# Reshaping a minibinder against a helix-turn-helix protein

The target was a helix-turn-helix protein from Gammaproteobacteria.

Target sequence: MEGKHNSAQGDFAAQLTERFGLLLTQKQLAELLGRSTGGLRYSLCSPSDARTRALKACGCRIGRRVYYPAIEVARIISVADDE

Starting binder: SKEEAVRRFRRELDEAVRRGVRSFDELYEFLSRQKERLLRAGHSIGEVQAIFIELFRDVIRASNPYREELVEAFVAVHEELREARQ

Backbone model:
């Protein structure tokens, strides 16, 4: 089958990086998660679960905007919600 | 190996920043040289992208006065790698 035990996160990170580049905008993150941009923005302002807190924490402010590194997003989404 | 390439790249980046390499143009030239060196060493475009991704994770979490310029330079060079794969 596939031979790499930990490569699932790496493959997903490569897919996200190929699709979006090194950084996702908040709109692109919402698109990835199947959420409205407004709904995601609200959740990130007041995160109520571990995954949303992790997504907020990985945000990188560049100028006036916050961007989300594809490799971090891939890791966060791939991990079970018990963190 | 990839791990050795990441360690060398990280070390050389740290040294460049210490020497005052801090403008977008200077950082872009440095990163472009690292990209070319890795390609000449036989790394595939995909491996170079992965190496840049590993370094970028540390870059975006750093608290240095040139973080924005460095982030912009990383994005620019990575975009060139994405275009080269097409």
């Amino acid at each position: 089958m596939e031979g790499k035990h930990n490569s699932a996160q790496g493959d997903f990170a490569a897919q996200l990086t190929e699709r979006f580049g090194l950084l996702l905008t908040q709109k692109q993150l919402a698109e990835l998660l199947g959420r409205s941009t407004g709904g995601l923005r609200y959740s990130l302002c007041s995160p109520s679960d571990a995954r949303t807190r992790a997504l907020k924490a990985c945000g990188c402010r560049i100028g006036r905007r916050v961007y989300y590194p594809a490799i971090e997003v891939a890791r966060i989404i791939s991990v079970a919600d018990d963190e | 190996s990839k791990e050795e390439a990441v360690r060398r790249f990280r070390r050389e980046l740290d040294e460049a920043v210490r020497r005052g390499v801090r403008s977008f143009d200077e950082l872009y030239e440095f990163l472009s040289r690292q990209k070319e060196r890795l390609l000449r060493a036989g790394h595939s475009i995909g491996e170079v992208q992965a190496i840049f991704i590993e370094l970028f994770r540390d870059v975006i979490r750093a608290s240095n006065p040139y973080r924005e310029e460095l982030v912009e330079a990383f994005v620019a060079v990575h975009e060139e790698l994405r275009e080269a794969r097409q």

Nothing here was measured; every structure and every effect on binding is a prediction.

## Helices 3 and 4 against target residues 17 to 23

Let's begin with R82K, on the binder's helix 4. After this replacement, predicted affinity was about the same. Arginine had hydrogen-bonded to the backbone of target E18 and rested against G21, whereas lysine simply lay against E18. Apparently another long, positive side chain could serve without that bond. R82 stayed.

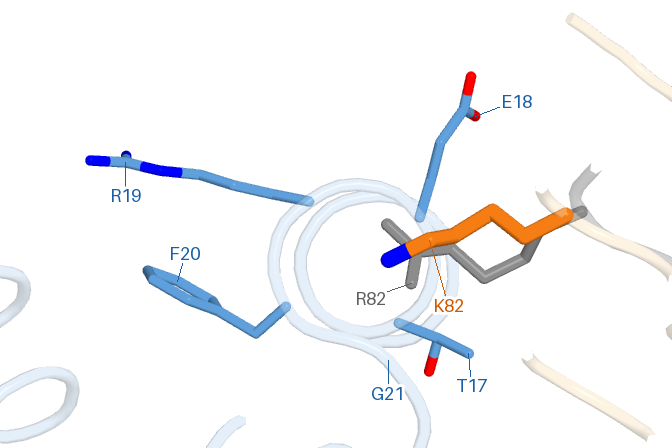
R82K beside target T17 to G21, with the old side chain gray, the new one orange and target residues blue. Each close-up shows one of several predicted models, with close polar atoms joined by dashes; the text follows the consensus of the predictions, so the two can differ.

Under F56D, R57A and H78M together, modelled binding was worse. F56 had covered target L22 and L23, R57 had met target I71 and formed a salt bridge with E72, and H78 had touched target T17 and L22. The variant could not be placed reliably. A charge facing two leucines was plausibly costly, though no replacement was isolated.

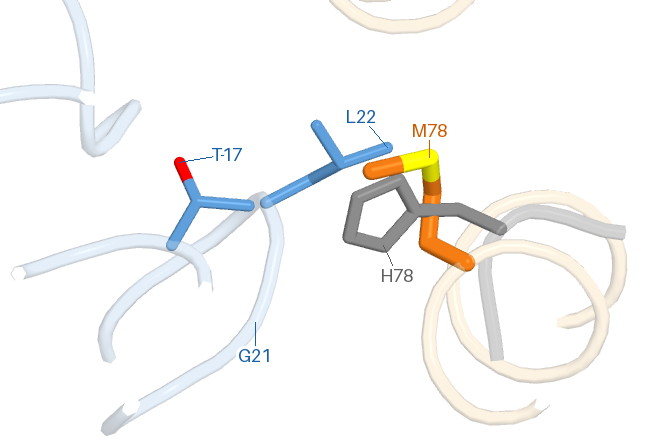
H78M with target T17, G21 and L22.

Predicted affinity after H78Y stood above that of the starting design. Tyrosine kept histidine's contacts with target T17 and L22 and also reached G21. Glycine leaves its backbone exposed, so the larger ring probably found a flat surface to lie on. This became the best design so far.

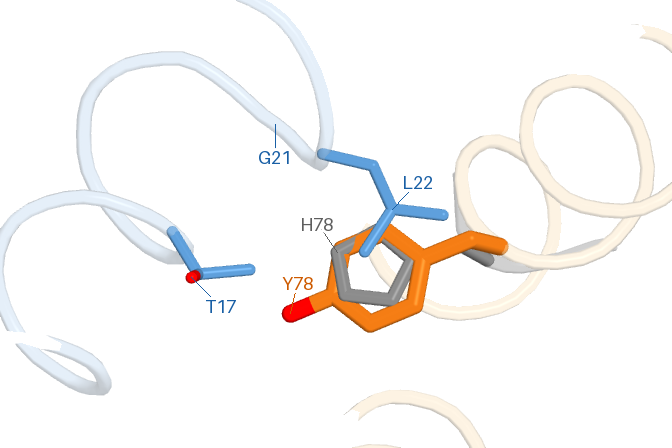
H78Y with target T17, G21 and L22.

After Y78R, at the same position, computed affinity was far lower. The ring's contacts with target T17, G21 and L22 gave way to an uncertain binding arrangement, suggesting that a flexible, charged side chain suited this uncharged patch poorly. Y78 stayed.

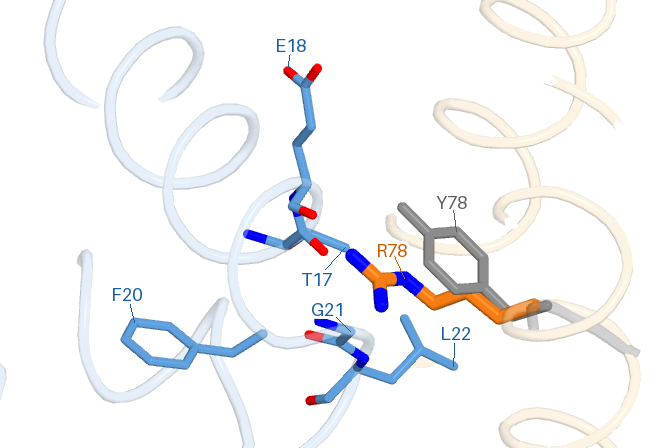
Y78R laid onto the earlier design's pose, near target T17, G21 and L22.

Now to helix 3. Under I53D, predicted binding was worse. Isoleucine had leaned on target T17, and with aspartate no dependable complex emerged. The likely trouble was putting a charge, which prefers water, in place of a nonpolar contact. I53 was retained.

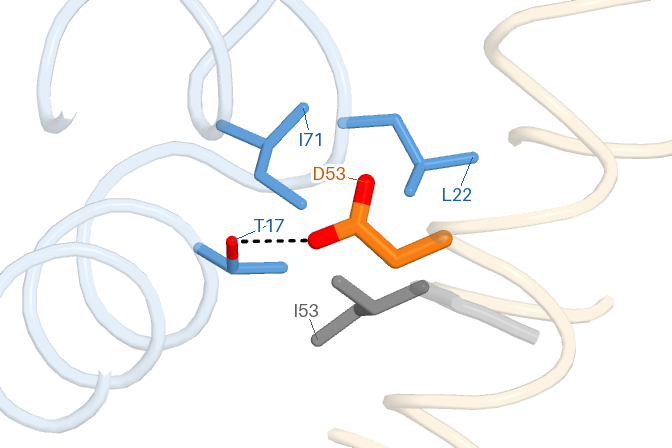
I53D with target T17, L22 and I71.

With Q49M and Y78F, expected affinity rose above that of the best design so far. On helix 3, Q49 had made no lasting contact, while methionine grazed target E18. Phenylalanine covered target T17, G21 and L22 as tyrosine had, so those contacts did not need the hydroxyl. Either replacement could have supplied the gain, and both were carried forward.

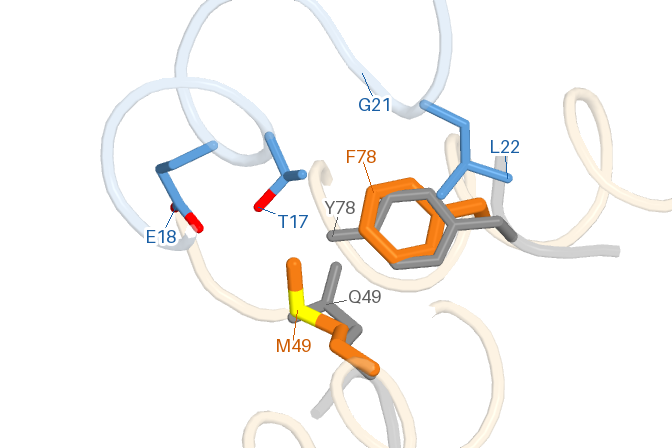
Y78F and Q49M with target T17, E18, G21 and L22.

After R82S, predicted affinity was lower. Arginine had been hydrogen-bonding to the backbone of target E18 and R19 and lying against G21. Serine made no stable contact, and the binder's F78 lost target G21 too. Remember that lysine had been tolerated: length, positive charge or both seemed to matter. R82 remained.

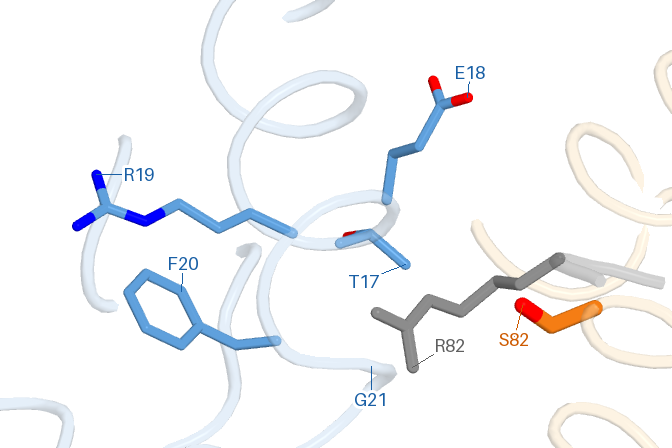
R82S with target T17 to G21.

## The target's strands and the surrounding surface

Under I53S, I60M and R82E, modelled binding was far worse. I53 had touched target T17, I60 had sat against target C60 and P69, and R82 had bonded to the target's backbone. The new contacts could not be assigned with confidence. Glutamate near backbone oxygens and target E18 may have been repelled, but the other replacements could also have hurt.

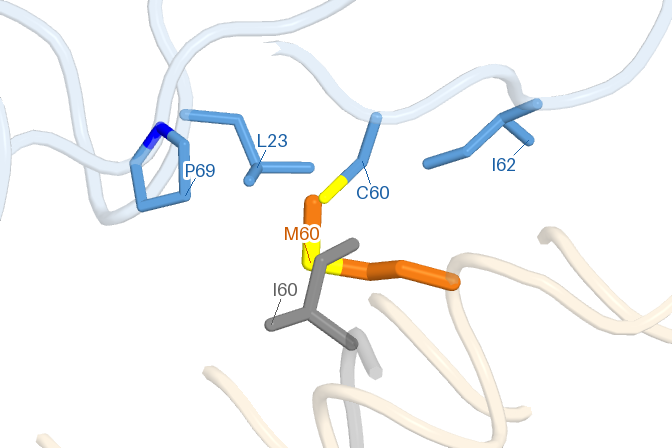
I60M with target L23, C60, I62 and P69.

Computed affinity after R67Q, E68F and R82Y, all on helix 4, fell far below that of the best design so far. R67 had only brushed target R61, but E68 had hydrogen-bonded to the backbone of target G63, and R82 to that of E18 and R19. No trustworthy arrangement emerged, perhaps because bulky rings fitted these polar sites badly. None was kept.

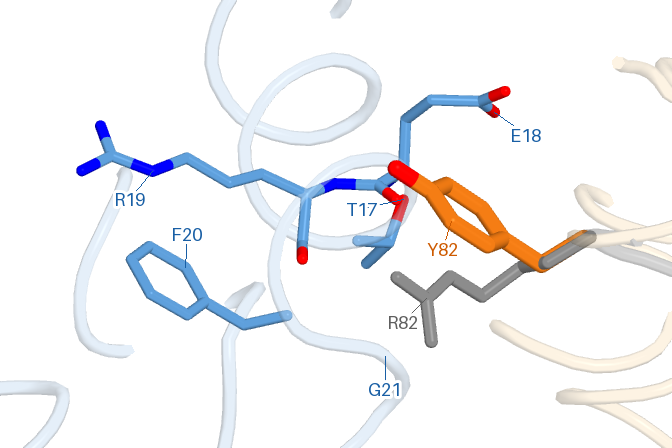
R82Y laid onto the earlier design's pose, near target T17 to G21.

After V71I, on helix 4, predicted affinity was higher. Valine had rested on target I62; isoleucine lightly touched both L23 and I62, and the binder's I60 gained contact with the target's own I71. The extra carbon may have helped the nonpolar surfaces settle together. The replacement was kept.

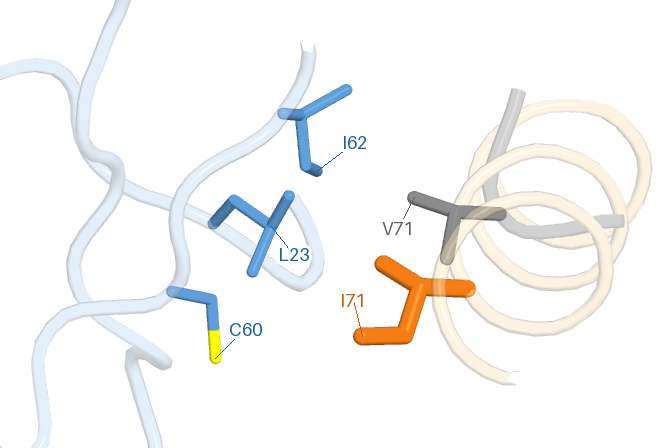
V71I with target L23, C60 and I62.

Under R57E, I71A and V75R, expected binding was far worse. Position 57 still met target I71, but now put a negative charge near target E72. Alanine grazed target I62 and no longer reached L23. V75 had covered target L22 and L23, whereas arginine lay against L23 and Y67. Elsewhere, the binder's R67 gained a hydrogen bond to the backbone of target R61, and its I60 lost target I71. Repulsion and poorer nonpolar packing probably combined, and the variant was dropped.

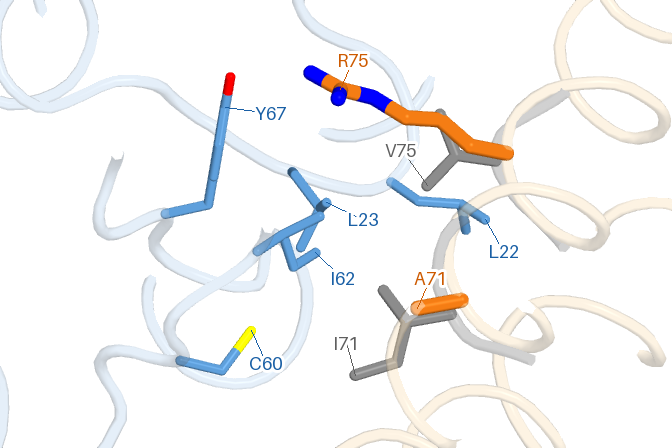
V75R and I71A with target L22, L23, I62 and Y67.

Predicted affinity after R67V, F74W and R82K stood far below that of the best design so far. R67 and F74 had only skimmed target C60 and L22, respectively, while R82 had bonded to the backbone of target T17, E18 and R19. Where the new side chains sat was unclear. Since R82K alone had been tolerated earlier, the other replacements or the combination seemed likelier causes.

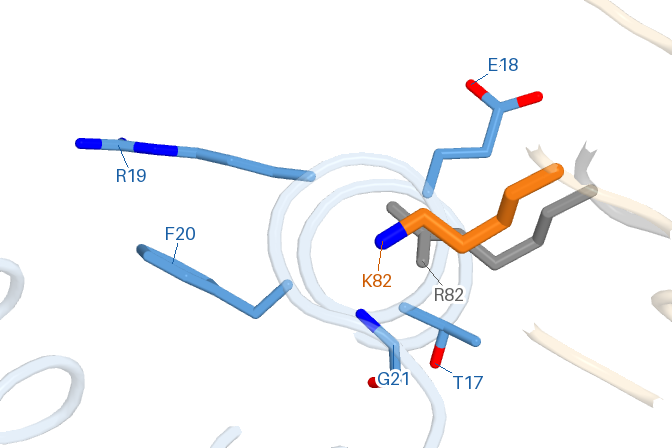
R82K with target T17 to G21.

After R22H, I60L and E68V, computed affinity was higher. The binder's position 22, in a loop, made no persistent contact either way. Leucine kept target P69 and I71 but lost C60 and E72. Valine gave up the bond to target G63 and only brushed R61 and I62. These contacts did not explain the gain. All three replacements went forward.

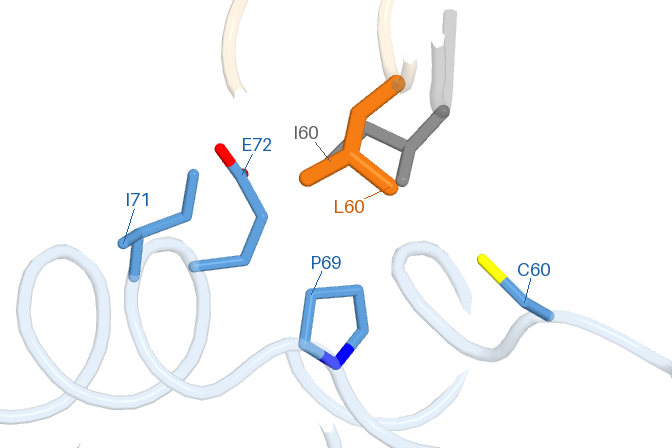
I60L with target C60, P69, I71 and E72.

## Around target T17, L22 and I71

Under F56M, F78D and E79Y, predicted binding was far worse. F56 had covered target L22 and L23, F78 had lain across target T17, G21 and L22, and E79 had grazed target F20 and G21. The variant found no convincing placement. As with Y78R, a charge had displaced the ring, a plausible cause though not isolated here.

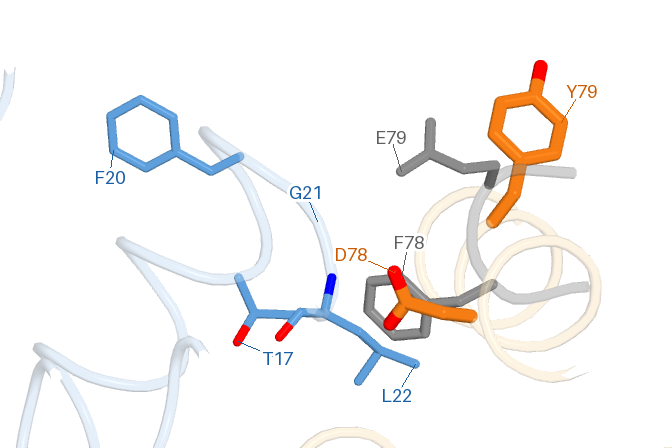
F78D and E79Y with target T17, F20, G21 and L22.

R57I left modelled affinity below that of the best design so far. Both side chains met target I71, which gained contact with the binder's I53 but lost L60. Arginine's early salt bridge to target E72 was already absent, though a longer-range attraction may still have helped. R57 stayed.

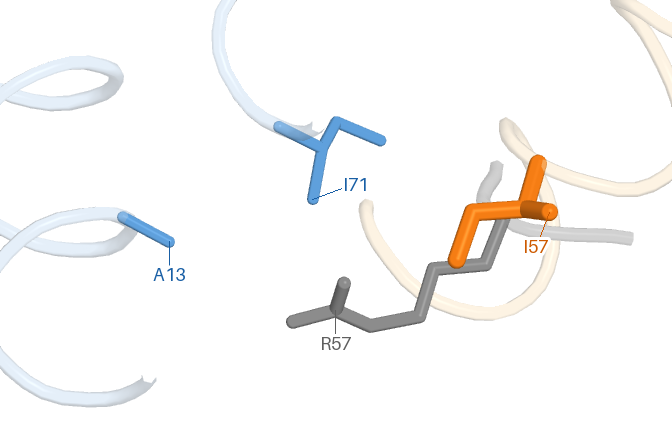
R57I with target A13 and I71.

After R19E, I53V and E79D, predicted affinity was higher. The binder's position 19, on helix 1, had no regular target contact before or after. Valine kept isoleucine's contact with target T17, and aspartate grazed target G21 but no longer F20. The binder's F74 now settled against target L22, which may have helped, but no single replacement could be credited. All three were kept.

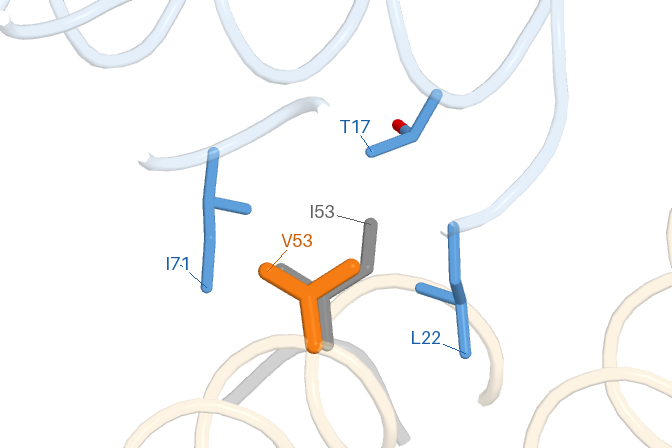
I53V with target T17, L22 and I71.

## The interface as a whole

That variant was the best overall, with predicted binding far better than at the start.

Final binder: SKEEAVRRFRRELDEAVREGVHSFDELYEFLSRQKERLLRAGHSIGEVMAIFVELFRDVLRASNPYRVELIEAFVAVFDELREARQ

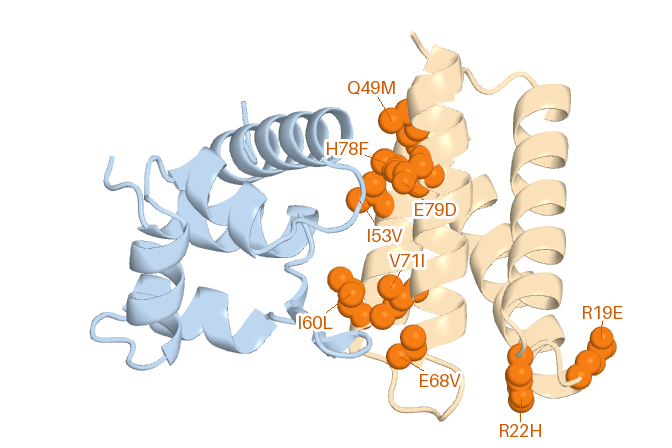
The final complex, with the target pale blue, the binder pale orange and side chains that differ from the start as orange spheres.

So what did this target want? The predictions favored a nonpolar face over its loop from G21 to L23: binder F56 and V75 on L22 and L23, F74 on L22, and phenylalanine or tyrosine at 78 across T17, G21 and L22. Around that face, they favored branched nonpolar side chains: valine or isoleucine at 53 against target T17, leucine or isoleucine at 60 against target P69 and I71, and isoleucine at binder position 71.

They also favored arginine at 57, beside target I71, and a long, positive side chain at 82, where arginine bonded to the backbone of target T17 to R19. The binder's R85 formed a salt bridge with target E18, but was never varied.

What fared poorly in the predictions was a charge at 53 or 78, serine at 82 and isoleucine at 57. Charges at 56 or 75 and acidic residues at 57 or 82 also looked worth avoiding, although that evidence came only from combined replacements.